Mutating a minibinder against a Fundidesulfovibrio response regulator

The starting design, a 90-residue minibinder, rests its first two helices and their connecting loop against a response regulator from Fundidesulfovibrio. Structures and binding changes alike are computed predictions, not measurements.

Target: MLNVLTVDDDEVTQFHANQLLQPLGRVRMAYSGMDAVARVKESLASGDGYHLIFMDVMMPGLDGLTTVREIVHCYNESRIPLEQRPKIIMLSSVEERDTKIDALYACGADHYMTKPLDSELLAVFLGALGMLPPGGLGPAPASASEPDGGAQADDGACAEDELKSA

Starting design: SRPEYIRGHQKLAAWLKKHPDDPNAANLIAFGIRALQRAIRRVEAAGDDSPEAREFKRQAREVLREYIELMDQNPDLTEEEKERLRREGQ

Structure prediction before any mutation:
């Protein structure tokens, strides 16, 4: 079971992200960069650290790049080892990627993806990170047909005991 | 687990072969190369010579080769970016 933070000022995007990511565990939402920093500080105080943060690049007020810098600062000040920090995935449009790629990595993010998120791609990416639950993400990527012999079984690696963690 | 880690990368590489024009392709190829190089280096730095560690490194190098083939065919990566990926070891 993972603690996931999604940071995006758009309510519709947040609703869809929550539905897709819910099988990972606990999904918390922040609707601004300032909210995201507050959520991270709360998690450090309570000891319930995040494993994944999805960070929209373009937000009013505190933008995603600055927000990630602030979040990295919070982890540095609390002396959290790198291996215990969340994976931070930036979400951007293709146009933003092309103009901001160096800044995306310089801010301290671990990965970057373009919007809109394809559920199949996200599932295989999280699988490569070792973070995909046995049942996959919200909608099954190839659920249409197949008499079961298909892809679900391949995604069924052994993390089901984590689905219940506090 | 090490087998699940390898299988995850095999699935990502397969997805990238099927979607060569996806706007995430260059980034995810780079991710795969860095991740597998780092994983191999971690096993080597730990001095783990067990049969399981050797099999893991063998499989990781096989998938790494697949990512490098994808890198070489990707139109959005420059020669400088490709060389940087080989050199960084991530």
């Amino acid at each position: 079971m993972l603690n996931v933070l999604t940071v995006d000022d758009d309510e519709v995007t947040q609703f869809h992200a929550n539905q897709l990511l819910q099988p990972l565990g606990r999904v918390r939402m922040a609707y601004s960069g300032m909210d995201a920093v507050a959520r991270v500080k709360e998690s450090l105080a309570s000891g319930d650290g995040y494993h994944l943060i999805f960070m929209d690049v373009m937000m009013p007020g505190l933008d995603g790049l600055t927000t990630v810098r602030e979040i990295v600062h919070c982890y540095n000040e609390s002396r959290i080892p790198l291996e215990q920090r969340p994976k931070i995935i930036m979400l951007s449009s293709v146009e933003e990627r092309d103009t901001k790629i160096d800044a995306l990595y310089a801010c301290g993010a671990d990965h970057y993806m373009t919007k809109p998120l394809d559920s199949e791609l996200l599932a295989v990416f999280l699988g490569a990170l070792g973070m995909l639950p046995p049942g996959g993400l919200g909608p099954a990527p190839a659920s249409a047909s197949e008499p079961d012999g298909g892809a679900q079984a391949d995604d069924g690696a052994c993390a089901e005991d984590e689905l219940k963690s506090a | 687990s090490r087998p699940e880690y390898i299988r995850g990368h095999q699935k990502l590489a397969a997805w990238l072969k099927k979607h060569p024009d996806d706007p995430n392709a260059a980034n995810l190829i780079a991710f795969g190369i860095r991740a597998l190089q780092r994983a191999i280096r971690r096993v080597e730095a730990a001095g783990d010579d067990s049969p399981e560690a050797r099999e893991f490194k063998r499989q990781a190098r096989e998938v790494l080769r697949e990512y490098i083939e994808l890198m070489d065919q990707n139109p959005d990566l420059t020669e400088e970016e490709k060389e940087r990926l080989r050199r960084e070891g991530q």

Binder His9, Leu12, Trp15, Leu28 and Phe31 cover a largely nonpolar target helix running from Glu120 to Leu129. Binder Asn24 and Asn27 hydrogen-bond to the neighbouring target strand, His111 to Thr114. Each round mutates the working design, the best binder so far.

1. Versus the working design, the variant with glutamate 4 to phenylalanine, lysine 11 to glutamate, asparagine 24 to arginine and phenylalanine 31 to glutamine is predicted to bind far more weakly. No reliable pose emerges. Likely costs are Asn24's hydrogen bonds to target Thr114 and Phe31's packing against target His111, Phe125, Ala128 and Leu129.

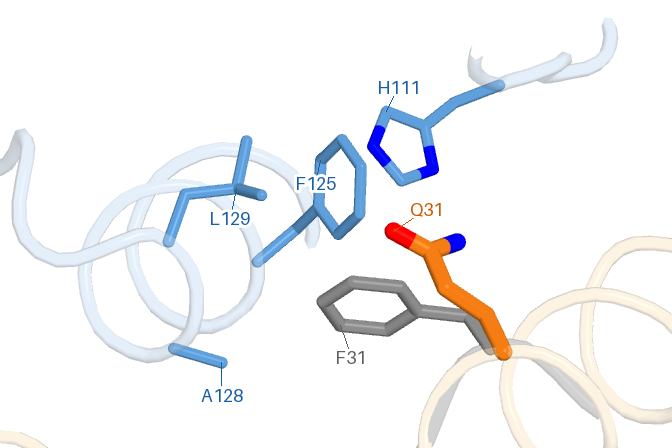
Phenylalanine 31 (gray) to glutamine (orange), overlaid on the earlier pose, with target His111, Phe125, Ala128 and Leu129 (blue). Dashes in these pictures mark polar contacts in a single prediction; some don't hold up in repeat predictions, and the text doesn't count them.

2. The predicted verdict on glutamate 4 to arginine, lysine 18 to glutamine, asparagine 27 to aspartate and arginine 34 to methionine is worsened binding. Asp27 still hydrogen-bonds to target Tyr112 but no longer to its backbone, perhaps because aspartate lacks asparagine's donor group. Arg4 bonds to the backbone of target Leu132, but the shifted binder loses the Pro23 bond to target Arg97 and Phe31's contact with target His111.

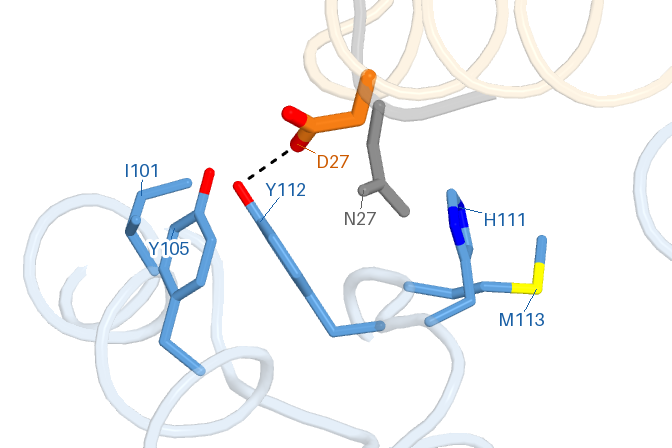
Asparagine 27 to aspartate, with target Tyr105, His111 and Tyr112.

3. With histidine 9 to phenylalanine, tryptophan 15 to tyrosine, proline 23 to glutamine and phenylalanine 31 to arginine in place, predicted binding is far weaker. The binder cannot be confidently placed. Every mutation alters an interface residue, and charged arginine seems especially unsuited to target Phe125 and Leu129.

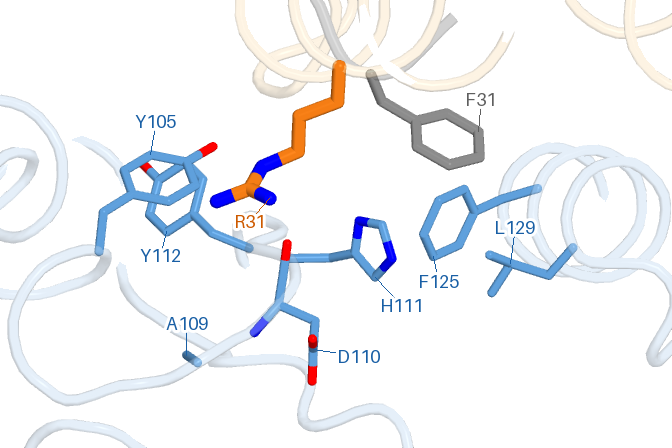
Phenylalanine 31 to arginine, overlaid on the earlier pose, with target His111, Phe125 and Leu129.

4. Introduced together, arginine 2 to tyrosine, histidine 9 to tyrosine, lysine 11 to leucine and asparagine 27 to glutamine are a large predicted setback. The pose is uncertain. Longer glutamine may miss Asn27's bond to the target Tyr112 backbone, and tyrosine may crowd target Ala128 where His9 sat.

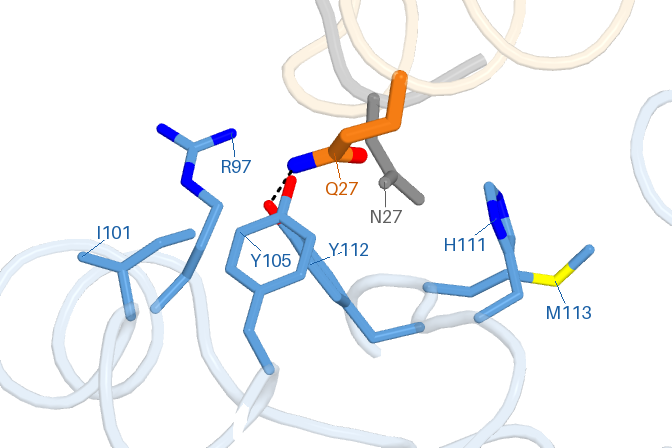
Asparagine 27 to glutamine, with target His111, Tyr112 and Met113.

5. For lysine 18 to tyrosine with phenylalanine 31 to methionine, predicted affinity decreases. Met31 keeps target His111 and Phe125 but loses Ala128 and Leu129, suggesting that a flexible chain covers this patch less well than a ring. Tyr18 makes no lasting contact, and the shift costs Asn24 a bond to target Thr114 and Leu28 its contact with target Leu121.

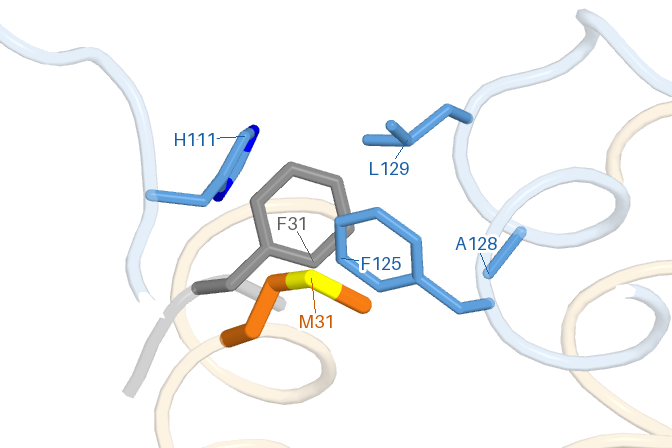
Phenylalanine 31 to methionine, with target His111, Phe125, Ala128 and Leu129.

6. The variant with tyrosine 5 to serine, glycine 8 to alanine, lysine 11 to proline and leucine 28 to methionine is predicted to be the weaker binder. It docks differently: Ala8 meets target Phe125 and Leu129, while position 28 leaves target Leu121 and Phe125 for Tyr112. Pro11 packs against target Val124 but may distort the binder's first helix.

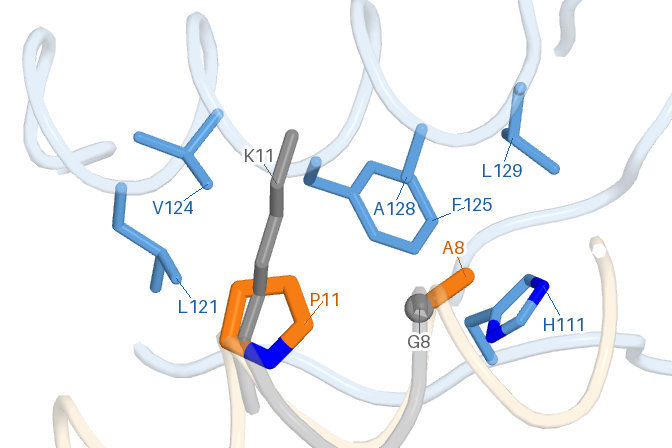
Glycine 8 to alanine and lysine 11 to proline, old binder overlaid on the new pose, with target Val124, Phe125 and Leu129.

7. For tyrosine 5 to histidine, leucine 12 to phenylalanine, lysine 18 to leucine and asparagine 24 to serine, the computed verdict is much worse binding. No dependable pose results. Serine may be too short to bond to target Thr114, and phenylalanine too bulky for Leu12's place against target Val124 and Ala128.

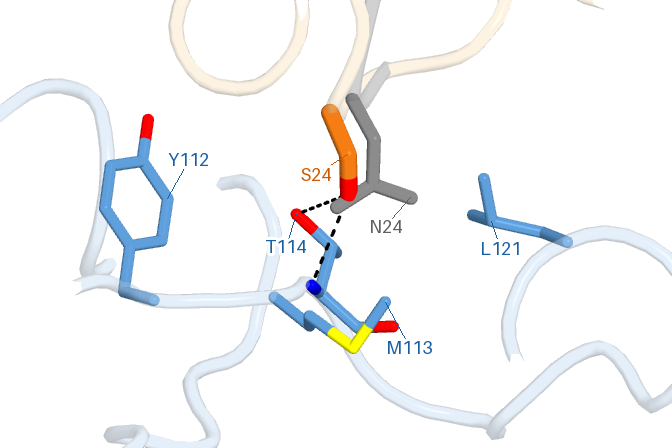
Asparagine 24 to serine, with target Thr114 and Leu121.

8. With leucine 28 to asparagine and phenylalanine 31 to leucine, binding is expected to be far weaker. The binder's position is unresolved. Both original residues lie against target Phe125, so making one polar and the other smaller plausibly erodes the hydrophobic centre.

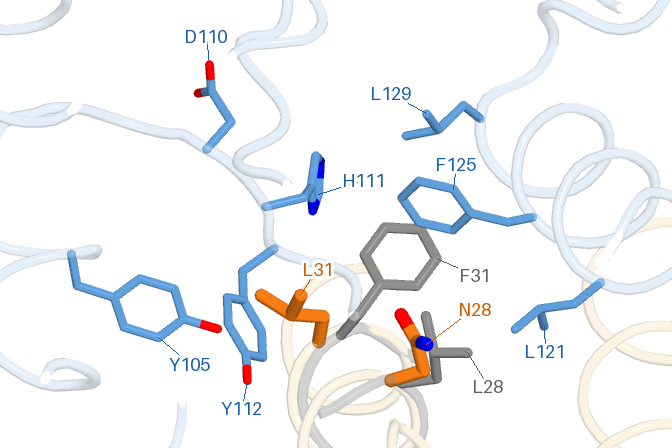
Leucine 28 to asparagine and phenylalanine 31 to leucine, overlaid on the earlier pose, with target Leu121, Phe125 and Leu129.

9. Glycine 8 to alanine with asparagine 27 to histidine is a predicted improvement. In a shifted pose, His27 trades the target Tyr112 backbone bond for a hydrogen bond to target His111 and packs against both residues. Ala8 rests on target Gly127, which Gly8 only grazed, and may also steady its own helix. Either mutation could be responsible, and both enter the working design.

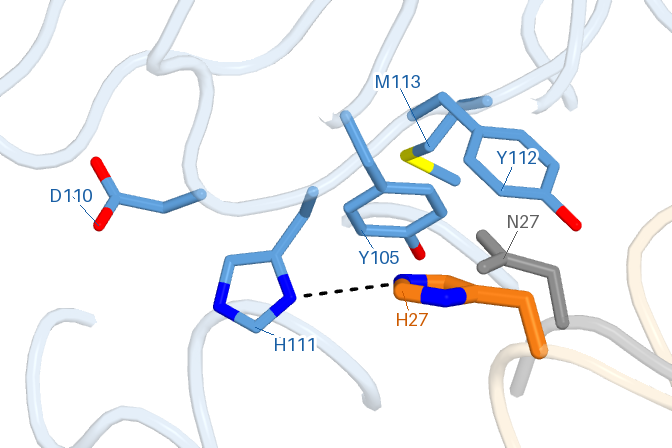
Asparagine 27 to histidine, with target His111 and Tyr112.

10. For serine 1 to threonine, lysine 11 to glutamine, arginine 42 to lysine and phenylalanine 56 to tyrosine, predicted affinity falls sharply. Gln11 gains packing on target Val124, but the binder shifts and loses touches with the target's C-terminal end, including Phe56 on target Leu163. These peripheral changes hardly explain so large a drop.

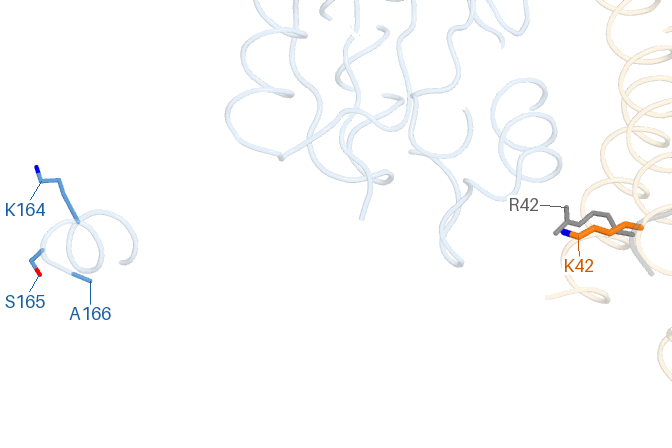
Arginine 42 to lysine, with target Lys164 and Ala166.

11. The variant with tyrosine 5 to asparagine, histidine 9 to asparagine, leucine 36 to methionine and valine 43 to threonine is predicted to be a much weaker binder. The pose shifts, and Asn9 only brushes target Ala128, where His9 packed. The other positions contribute little or no contact, so effects on the binder's fold are possible.

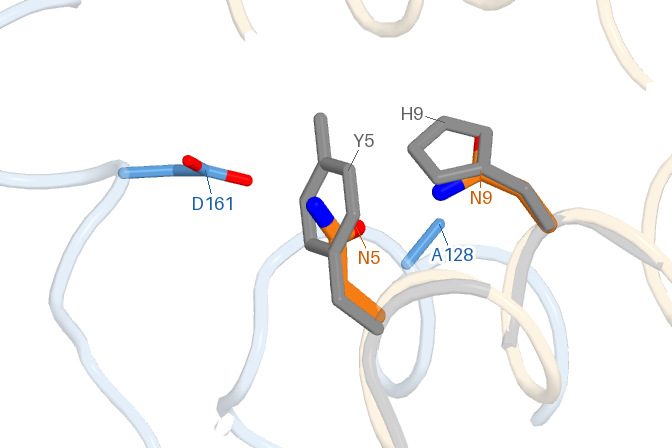
Tyrosine 5 and histidine 9 to asparagine, old binder overlaid on the new pose, with target Ala128 and Asp161.

12. The modelled verdict on glutamate 4 to asparagine, arginine 7 to histidine, proline 23 to histidine and phenylalanine 31 to leucine is greatly worsened binding. Leu31, like methionine earlier, misses target Ala128 and Leu129. His23 keeps target Val94 and Arg97 but loses Thr114, and Leu28 slips off target Leu121.

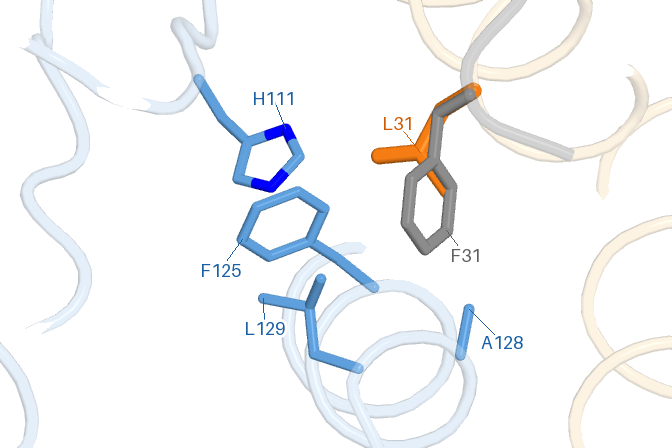
Phenylalanine 31 to leucine, with target His111, Phe125, Ala128 and Leu129.

13. With arginine 2 to tyrosine, leucine 28 to methionine, arginine 38 to glutamate and glutamate 52 to alanine, predicted binding is stronger. Met28 retains target Leu121 and Phe125 and also reaches Met113 as the pose shifts. The other new residues make no steady contact, so methionine's reach is a plausible cause, though it is not isolated and brought no overall gain among round 6's mutations. All four join the working design.

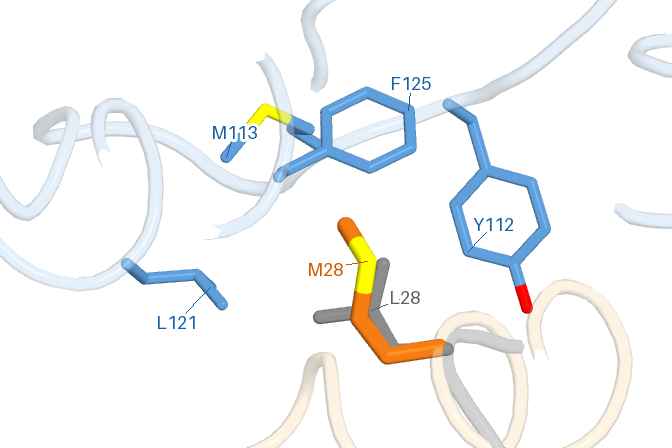
Leucine 28 to methionine, with target Met113, Leu121 and Phe125.

14. Proline 3 to alanine with isoleucine 68 to leucine is a predicted setback. Neither position steadily touches the target before or after, so contacts offer no explanation.

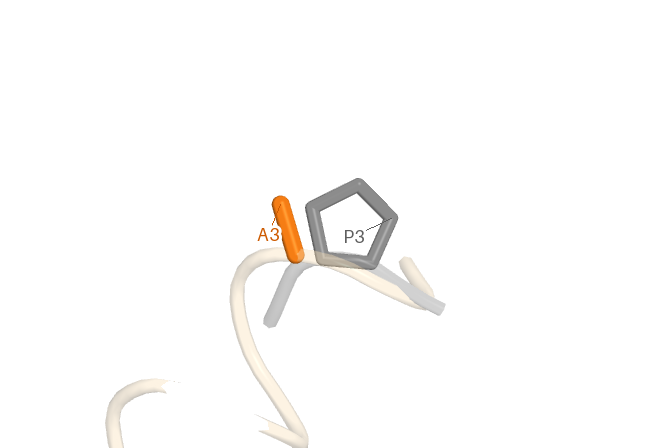
Proline 3 to alanine, with no target residue close enough to draw.

15. For alanine 8 to isoleucine, lysine 11 to glutamate, histidine 27 to leucine and methionine 28 to glutamine, computed affinity decreases greatly. No trustworthy pose appears. Leucine's side chain cannot hydrogen-bond to target His111, glutamine brings polarity to the patch around target Phe125, and isoleucine may crowd target Gly127.

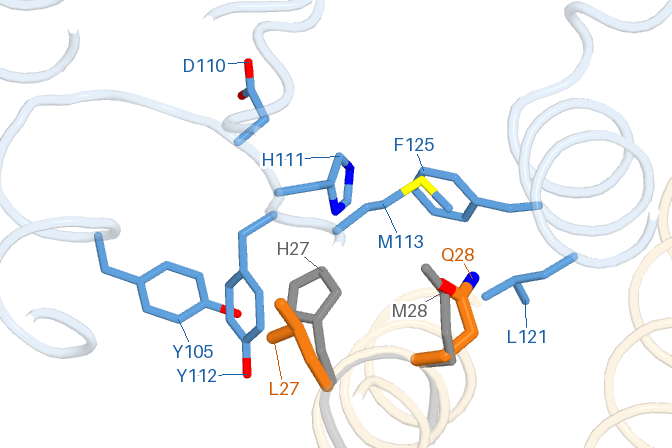
Histidine 27 to leucine and methionine 28 to glutamine, overlaid on the earlier pose, with target His111, Met113 and Phe125.

16. The variant with alanine 8 to serine, lysine 11 to tyrosine, leucine 12 to isoleucine and methionine 28 to leucine is predicted to bind far more weakly. Its placement is uncertain. Leu28 was accommodated earlier, so suspicion falls on the first helix, where the mutations may disturb the fit against target Val124 and Gly127.

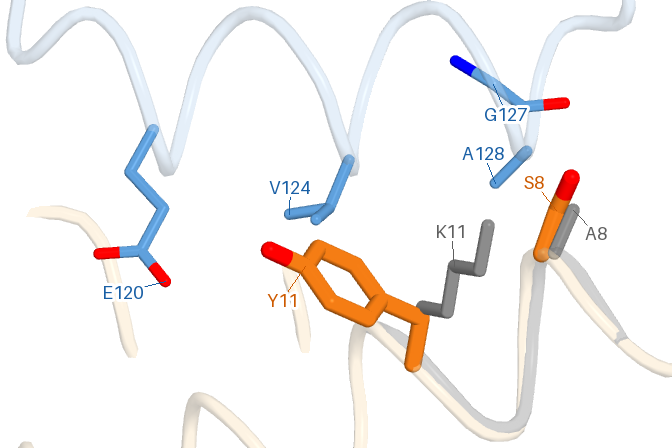
Alanine 8 to serine and lysine 11 to tyrosine, overlaid on the earlier pose, with target Val124 and Gly127.

The best design is that of round 13, carrying Tyr2, Ala8, His27, Met28, Glu38 and Ala52. It has a confidently modelled interface and is predicted to bind far better than the start.

Final design: SYPEYIRAHQKLAAWLKKHPDDPNAAHMIAFGIRALQEAIRRVEAAGDDSPAAREFKRQAREVLREYIELMDQNPDLTEEEKERLRREGQ

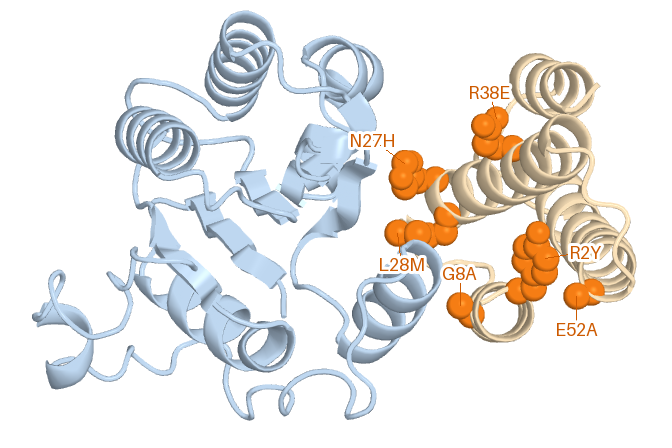
The final complex, target pale blue and binder pale orange, with mutated side chains as orange spheres.

Because mutations always came in groups, preferences at single positions are inferences. The predictions favor hydrophobic cover of the target helix: aromatic Phe31 across target Phe125, Ala128 and Leu129, long nonpolar Met28 reaching target Met113 and Leu121, and Leu12 and Trp15 against target Val124. Small Ala8 suits target Gly127, with His9 beside it on target Ala128. Along the target strand, they favor hydrogen-bonding side chains, Asn24 for Thr114 and His27 for His111, with binder Pro23 packed against target Val94 and Thr114. They argue against polar residues at binder positions 28 and 31, smaller nonpolar substitutes for Phe31, replacing Asn24, and proline or added bulk along the first helix's contact face.